Q: The target is a peptidase A2 domain-containing protein from Chloroflexota, possibly just one domain of it: MSLRRGRGYGTEDTRVPYHACRGGRHRLPASVVQYYVPPESLLAYGPYIWVALAGEEGPGLLDTGAASSAIDIALAKRLRLPVSGTHETTGVTGTGQYPQFDADLEIPLLETTVSRPLRGLPLIELGHPWDAVIGRDVLCQFEMLINGRTGLIRLEQA

The starting design is a 66-residue minibinder: MSDDDDEDIVELTPEEIRRYAEFAYEMYNEYVRDNGFPPFDGLEPFKNVDDLVERMRRGQERNRRR

Structure prediction before any mutation:
Amino acid sequence: MSLRRGRGYGTEDTRVPYHACRGGRHRLPASVVQYYVPPESLLAYGPYIWVALAGEEGPGLLDTGAASSAIDIALAKRLRLPVSGTHETTGVTGTGQYPQFDADLEIPLLETTVSRPLRGLPLIELGHPWDAVIGRDVLCQFEMLINGRTGLIRLEQA
Amino acid sequence: MSDDDDEDIVELTPEEIRRYAEFAYEMYNEYVRDNGFPPFDGLEPFKNVDDLVERMRRGQERNRRR
């Protein structure tokens, strides 16, 4: 069986929170996603997964420390995503005001979309390699296993 | 009961393994270049992308249910 990736099988580019069925029982979303990341990389950089933003693909961090997902501001500006508001985020270094963007973030391997508005954070500016942070708004939809000894990352939708 | 329903397991394709490996290799080398040492004591350097791709392929296989 080949890898099932991408957005559901619909032809419309719309938010698809749980719509894997299209008039019948064609296909269901995968219930288990698993892959390997070298333990050295897990230790140094954390678990990552590929994301897509306006067709631009890149790495996203699976971050249990984040309540909600966010995208990199510099990337969003380069992609000319419309600003749709602001948000306030408090981190270790203090509280900042950051833009929100009118765009969806796709996580093809999980067949999951983080719906607009997307919080912006200065990830690249602060030296992080991530296009996005995938927070608990996504992660709590799954049973997640990160095995630092074997390098297994598994996400299973309940 | 779903006694006859096998669960679909989605893993990385060979192309995705290479993509993930290239990222890991780039980030490790960038860290070493910038700091003069690896990000964690005892980490062995990745020799090249092809070695890392093979490690990731083997790791994925090792983690499969038998």

What is the site like?

A: It spans the target strand from Ser31 to Tyr36, a helical stretch around Glu40, and a hydrophobic patch including Tyr48, Trp50, Pro59, Pro129 and Trp130. The binder meets it with a short strand, two helices and loops. All structures and binding outcomes here are computed, not measured. Each candidate carries mutations to the incumbent, the best binder so far.

Q: Do serine in place of Asp8, lysine in place of Glu16 and arginine in place of Tyr20 leave binding intact?

A: No, predicted binding is severely impaired, with no reliable pose. Asp8 and Glu16 only graze the target, but Tyr20, on the first helix, lies against target Tyr35, Tyr48, Ile49 and Trp50 and hydrogen-bonds there. Losing that ring is the likeliest cause.

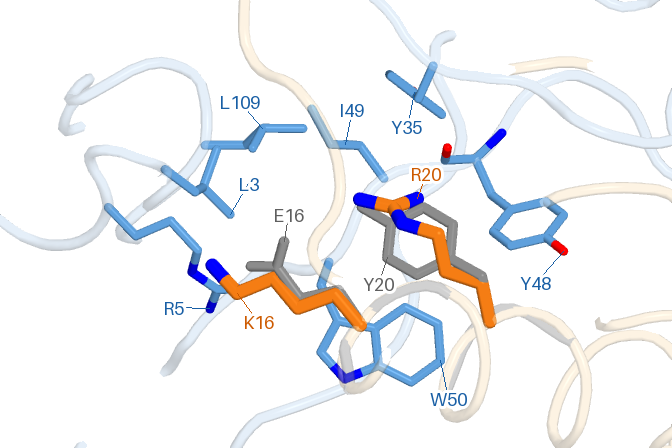
Arg20 and Lys16 overlaid on the incumbent's pose near target Tyr48, Trp50 and Leu109, with old side chains gray, new ones orange and target residues blue. The close-ups each come from a single predicted structure, whose polar contacts are dashed; some don't hold up in repeat predictions, and the text doesn't count them.

Q: What follows from isoleucine in place of Leu12 and histidine in place of both Asn63 and Arg64?

A: Decline, predicted to be steep, with no dependable pose. Leu12 rests on target Tyr35 and Leu109, Asn63 hydrogen-bonds to the target's Thr150 backbone, and Arg64 contributes little. Either of the first two could be responsible.

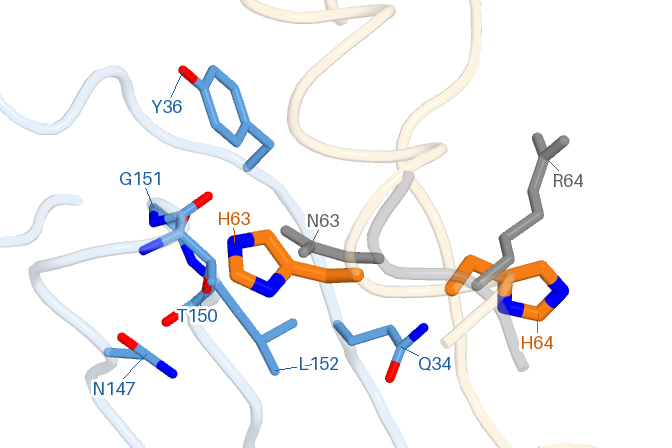
His63 and His64 overlaid on the incumbent's pose near target Gln34, Thr150 and Leu152.

Q: Do aspartate in place of Glu7 and methionine in place of Gln60 compromise binding?

A: Yes, badly: the prediction finds no convincing pose. Glu7 sits near the like-charged target Glu156, and aspartate keeps that charge. Gln60 only skims the target strand. These contacts don't explain so large a loss.

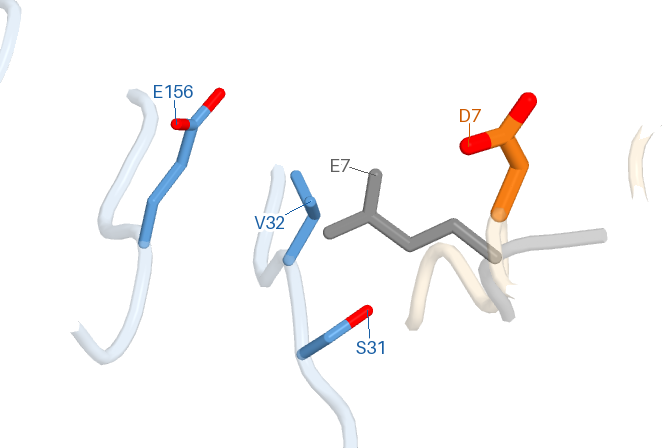
Aspartate in place of Glu7, near target Ser31, Val32 and Glu156.

Q: With lysine in place of Tyr20, tryptophan in place of Tyr28 and tyrosine in place of Phe40, is the binder less sticky?

A: Yes, far less, with no settled pose predicted. Tyr28 hardly reaches the target, and Phe40 leans on target Leu43. Suspicion again falls on Tyr20, since a flexible, charged chain is a poor substitute for a ring among aromatics.

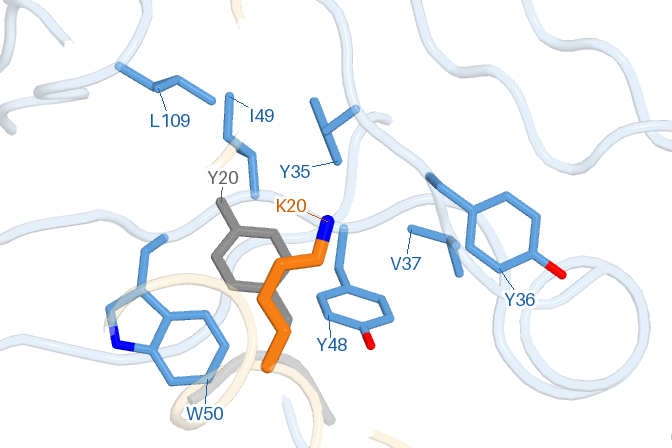
Lys20 overlaid on the incumbent's pose among target Tyr35, Tyr48 and Trp50.

Q: Do threonine in place of Val10 and serine in place of Asn63 impair binding?

A: Yes, predicted binding is impaired. Thr10 keeps the backbone pairing with target Val32 and Gln34, but trades valine's packing on target Ala30 and Val33 for Leu109. The shorter Ser63 loses the hydrogen bond to target Thr150. Both may contribute.

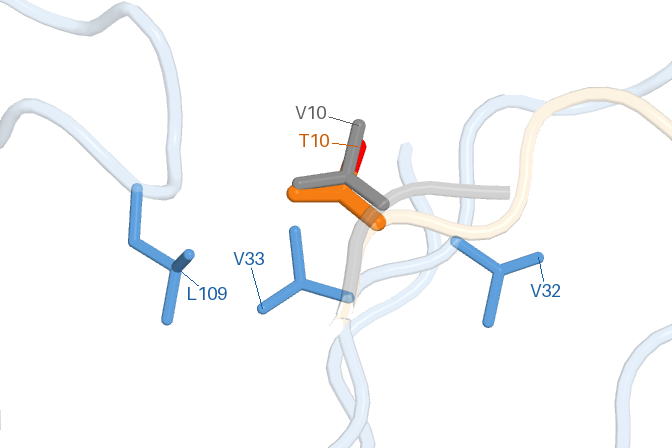
Threonine in place of Val10 near target Val33 and Leu109, the old binder overlaid on the new pose.

Q: Would glycine in place of Asp8, threonine in place of Val10 and alanine in place of Asn63 bind weaker or stronger?

A: Weaker, by prediction. Gly8 adds backbone hydrogen bonds to target Ser31 and Val32, but Thr10 loses valine's packing and Ala63 the bond to target Thr150. Extra strand pairing apparently fails to compensate.

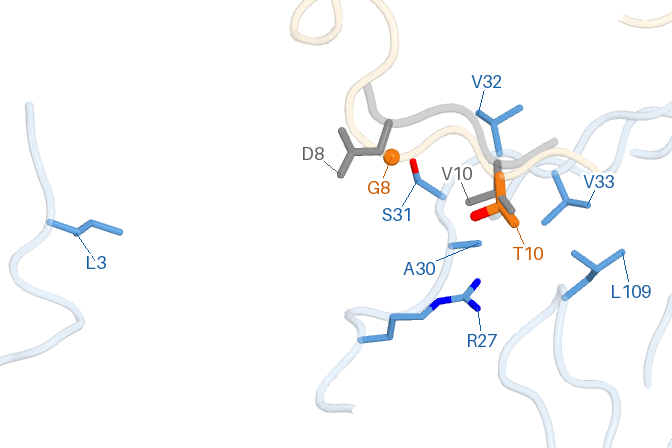
Thr10 and Gly8 beside target Ser31, Val32 and Val33.

Q: Is binding left intact by glutamine in place of Glu16 and lysine in place of Phe23?

A: No, predicted binding collapses, leaving no trustworthy pose. Glu16 is peripheral, whereas Phe23, on the first helix, nestles among target Tyr48, Trp50, Pro59, Pro129 and Trp130. Burying a charge there is probably costly.

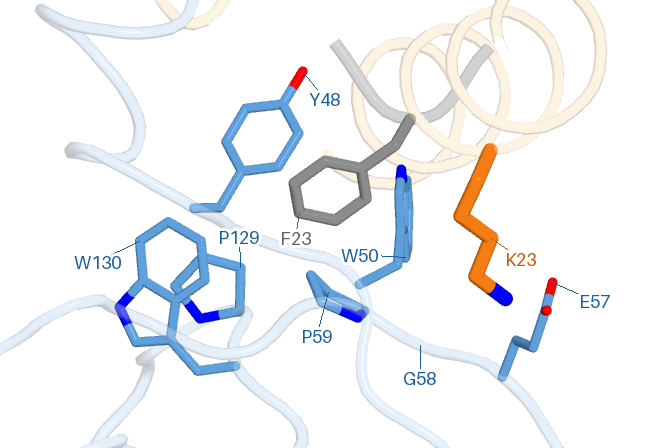
Lysine in place of Phe23, among target Tyr48, Trp50 and Trp130.

Q: A verdict on leucine in place of Phe23 with arginine in place of Leu43?

A: Decline, a large one, with no firm pose predicted. Leucine is hydrophobic but lacks the broad, flat ring that may be needed here. The binder's Leu43, which lies against target Glu40, changes too, so the blame is uncertain.

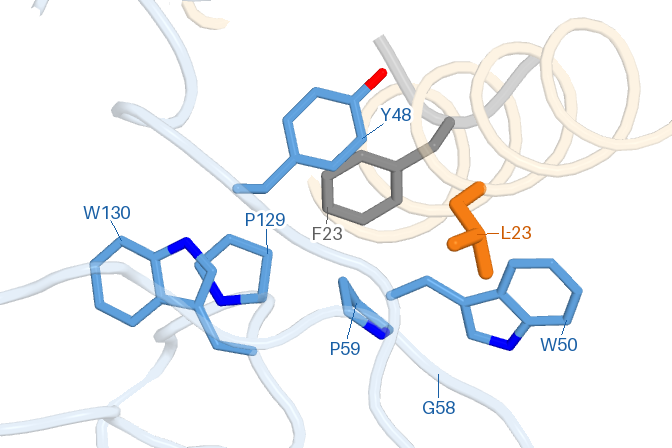
Leucine in place of Phe23, near target Trp50, Pro59 and Trp130.

Q: Do tyrosine in place of Phe23 and alanine in place of Arg62 compromise binding?

A: Yes, they are predicted to. Tyr23 keeps target Tyr48 and Pro59 but loses Trp50, Pro129 and Trp130, suggesting its hydroxyl fits poorly. Ala62 also gives up arginine's hydrogen bond to the target's Thr150 backbone.

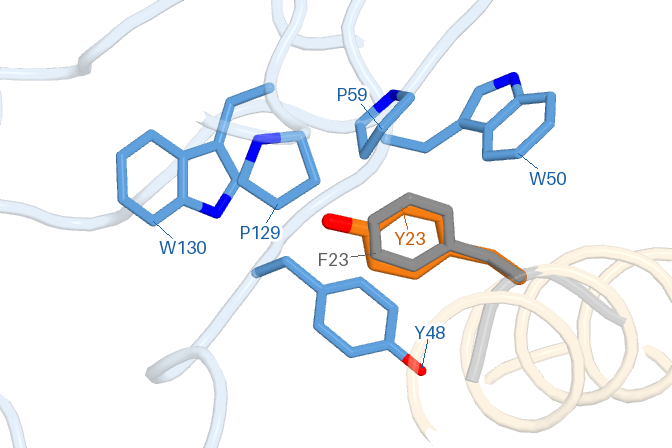
Tyrosine in place of Phe23, near target Tyr48, Pro59 and Trp130.

Q: Is the binder less sticky with lysine in place of Arg19 and tryptophan in place of Arg55?

A: No, it is predicted to be stickier, and this becomes the incumbent. Lys19 preserves both the packing on target Trp50 and the salt bridge to target Glu57. On the second helix, Trp55 exchanges a salt bridge with target Glu40 for packing along target Tyr36, Val37, Pro38 and Pro39. Covering that nonpolar ridge plausibly supplies the gain, although binder Met56 and Asn63 lose some packing.

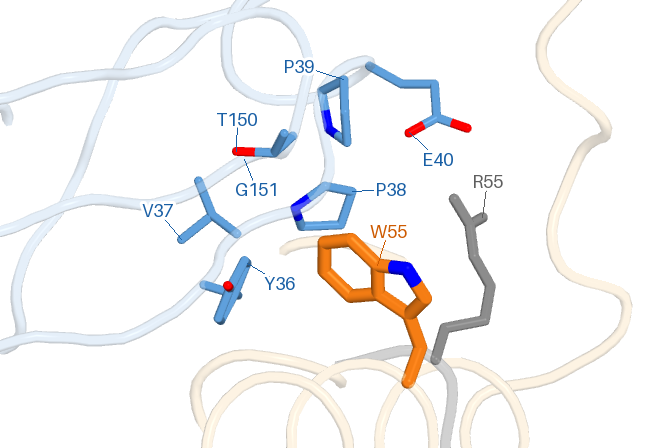
Tryptophan in place of Arg55, beside target Tyr36 through Glu40.

Q: Is binding impaired by threonine in place of Val10, lysine in place of Phe23 and arginine in place of Trp55?

A: Yes, drastically, with no credible pose predicted. Val10 on the strand, Phe23 in the pocket and Trp55 on the ridge all turn polar, presumably weakening separate hydrophobic anchors at once.

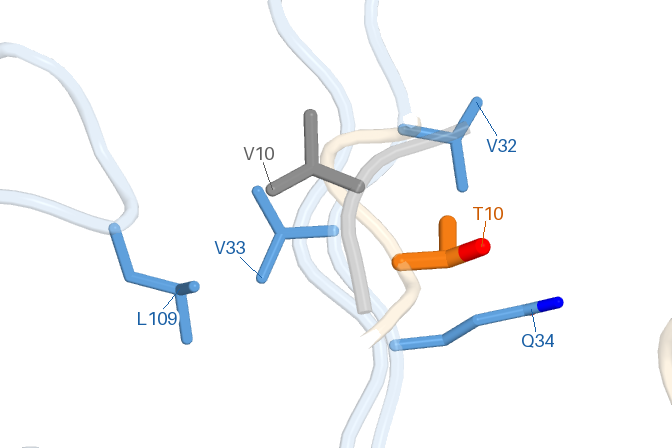
Thr10 overlaid on the incumbent's pose beside target Val32, Val33 and Gln34.

Q: Weaker or stronger with aspartate in place of Ala24, lysine in place of Phe40 and asparagine in place of Leu43?

A: Stronger, the prediction says, so all three are kept. Ala24 rested on target Pro38; Asp24 still does, and also packs against target Tyr48 and hydrogen-bonds to it and Ser41. Satisfying those polar groups may outweigh the losses: Lys40 and Asn43 let go of the target, and Tyr20 drops its backbone bond to target Tyr48.

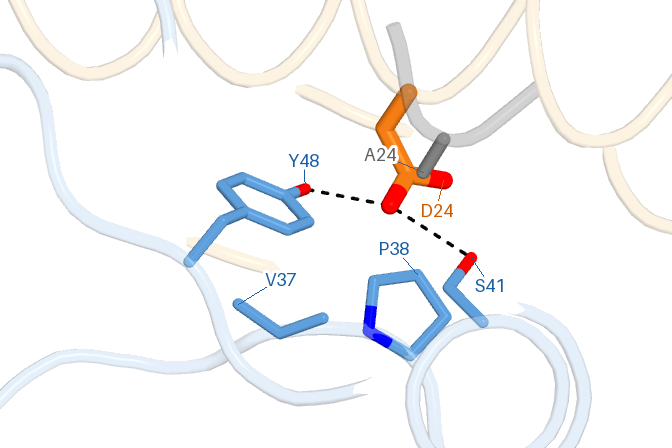
Aspartate in place of Ala24, near target Pro38, Ser41 and Tyr48.

Q: Do lysine in place of Glu7 and glycine in place of Asp41 leave binding intact?

A: Yes, and predicted binding improves, giving a new incumbent. Glu7 now pairs with target Arg154 but sits near Glu156; Lys7 reverses this, bridging to target Glu156 while nearing Arg154, and adds packing on target Ala30. Gly41, like Asp41, offers little contact, but the pose shifts, and the binder's Pro39 and Asn43 engage target Glu40, the latter through hydrogen bonds. Glycine's flexibility may allow that, so either mutation could deserve credit.

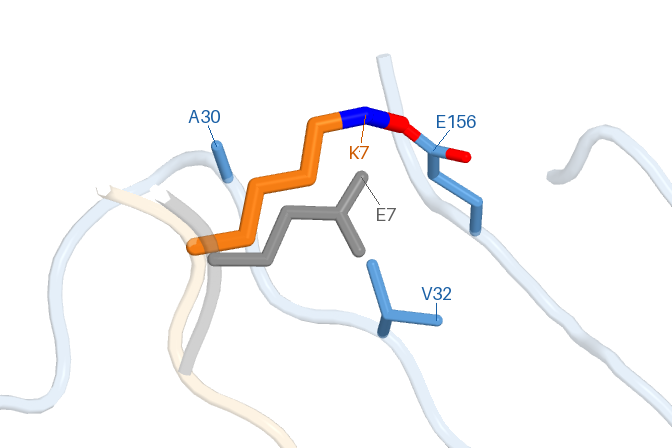
Lysine in place of Glu7 near target Ala30, Val32 and Glu156, the old binder overlaid on the new pose.

Q: What comes of tyrosine in place of Phe23 and isoleucine in place of Met27?

A: Decline, predicted to be severe, without a reliable pose. Met27, a helical turn from Phe23, lies against target Tyr45 and Pro129. Branched isoleucine may fit there poorly, compounding the trouble with a hydroxyl in the pocket.

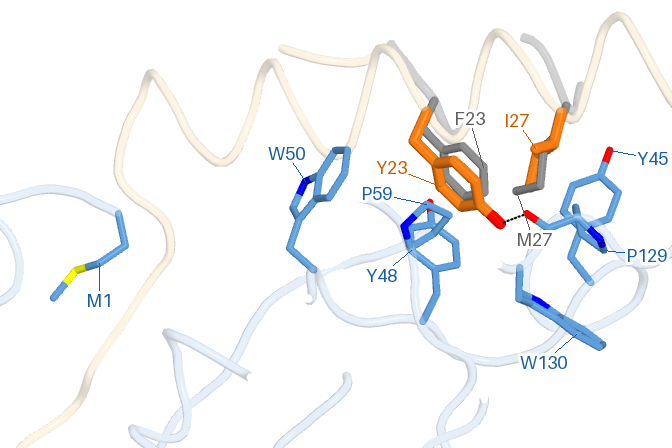
Tyr23 and Ile27 near target Tyr45, Trp50 and Pro129.

Q: Do glutamine in place of Glu11, asparagine in place of Glu22 and glutamate in place of Met27 compromise binding?

A: Yes, heavily; no clear pose is predicted. Glu11 and Glu22 have little or no target contact, which points toward Met27. A carboxylate seems ill suited to its nonpolar seat on target Tyr45 and Pro129.

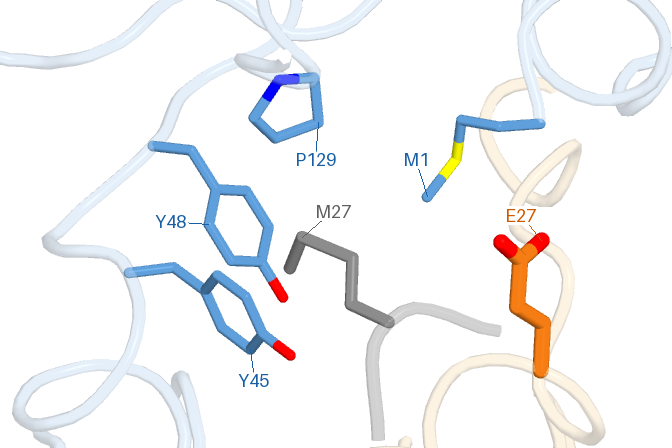
Glu27 overlaid on the incumbent's pose near target Tyr45 and Pro129.

Q: Do methionine in place of Val10 and tyrosine in place of Leu12 make the binder less sticky?

A: Yes, much less by prediction, and the pose is unresolved. Val10 fits against target Val33, and Leu12 against target Tyr35 and Leu109. Larger side chains may crowd the paired strands.

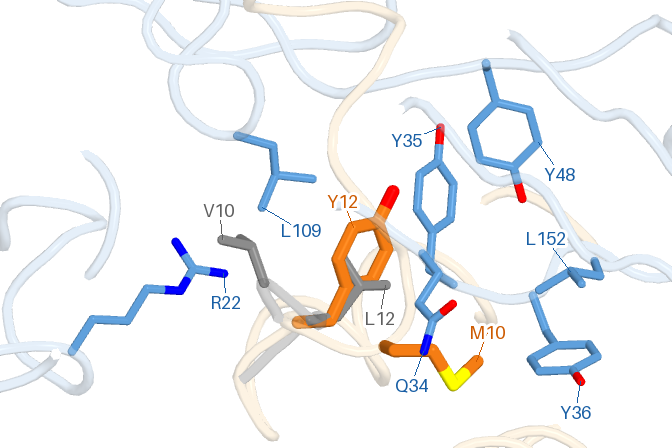
Met10 and Tyr12 overlaid on the incumbent's pose near target Gln34, Tyr35 and Leu109.

Q: Do glutamate in place of Asp24, tryptophan in place of Tyr31 and asparagine in place of Gln60 impair binding?

A: Yes, binding is expected to suffer. Glu24 keeps aspartate's contacts, and Asn60 gains a hydrogen bond to target Gln34. But Trp31 holds only target Ala44, where tyrosine also reached Tyr45, and binder Asn43 releases target Glu40. Those losses probably dominate.

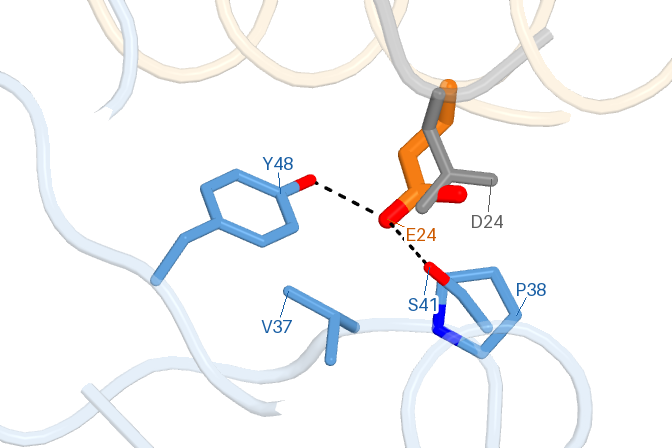
Glutamate in place of Asp24, near target Pro38, Ser41 and Tyr48.

Q: Would leucine in place of Val10 and valine in place of Gln60 bind weaker or stronger?

A: Far weaker, most likely, as no secure pose is predicted. Leucine lacks the compact, strand-favoring shape that valine brings to target Val33. Gln60 only brushes the target, but valine is a poor helix former, so either mutation could matter.

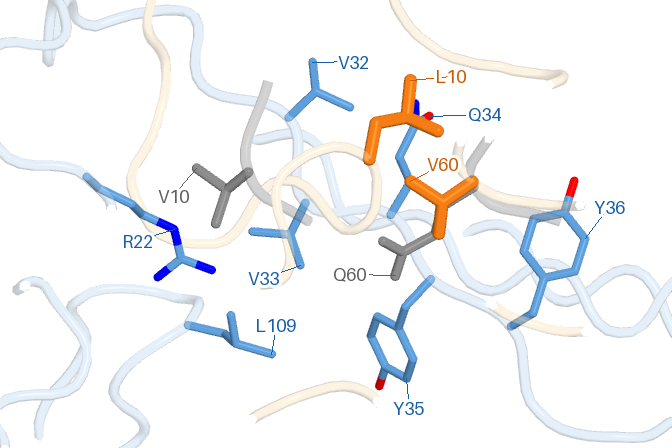
Leu10 and Val60 overlaid on the incumbent's pose along target Val32 through Tyr36.

Q: Does binding stay intact with leucine in place of Phe23 and arginine in place of Lys40?

A: No, predicted binding falls sharply. Leu23 retains target Tyr48 and Pro59 but misses Trp50, Pro129 and Trp130, suggesting an underfilled pocket. Arg40, like lysine, is marginal. Binder Met27 picks up packing on target Tyr48 and Pro59, but it and Asn43 lose their hydrogen bonds to the target.

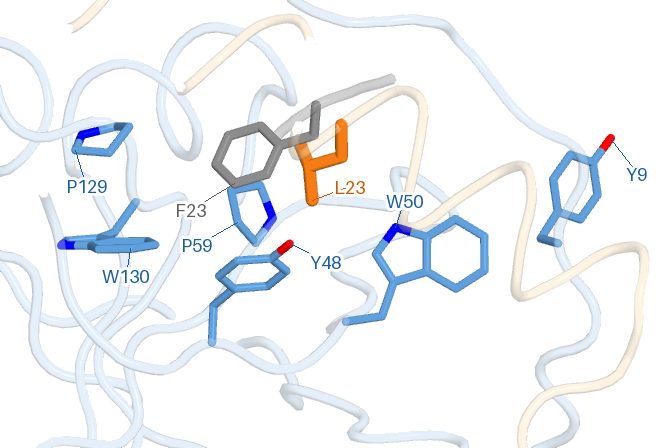
Leucine in place of Phe23, among target Tyr48, Trp50, Pro59 and Trp130.

Q: Which design is best overall?

A: The incumbent, carrying Lys7, Lys19, Asp24, Lys40, Gly41, Asn43 and Trp55, has a confidently modelled interface and is predicted to bind far better than the start: MSDDDDKDIVELTPEEIRKYAEFDYEMYNEYVRDNGFPPKGGNEPFKNVDDLVEWMRRGQERNRRR

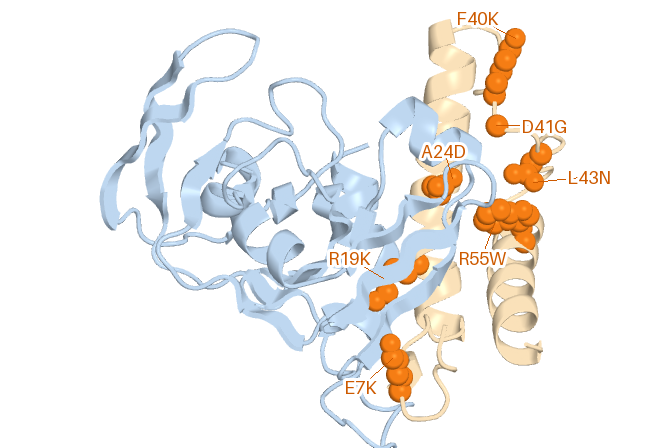
The final complex, target pale blue and binder pale orange, with side chains that differ from the start as orange spheres.

Q: What does this target want from a binder?

A: The predictions favor a hydrophobic core on the first helix: Phe23 filling the pocket by target Trp50 and Trp130, Tyr20 against target Tyr35 and Tyr48, and Met27 and Tyr31 on target Tyr45. They favor a paired strand with compact Val10, followed by Leu12, and a large ring, Trp55, over target Tyr36 through Pro39.

Around these, they favor matched polar partners: a positive residue at binder position 19 for target Glu57, Asp24 for target Ser41 and Tyr48, Lys7 for target Glu156, and Asn43, in a loop containing Gly41, for target Glu40.

They disfavor charges at binder positions 20, 23 and 27, even leucine or tyrosine at 23, polar or bulkier residues at 10, and replacing Asn63. Because every candidate combines mutations, each single-residue preference remains an inference.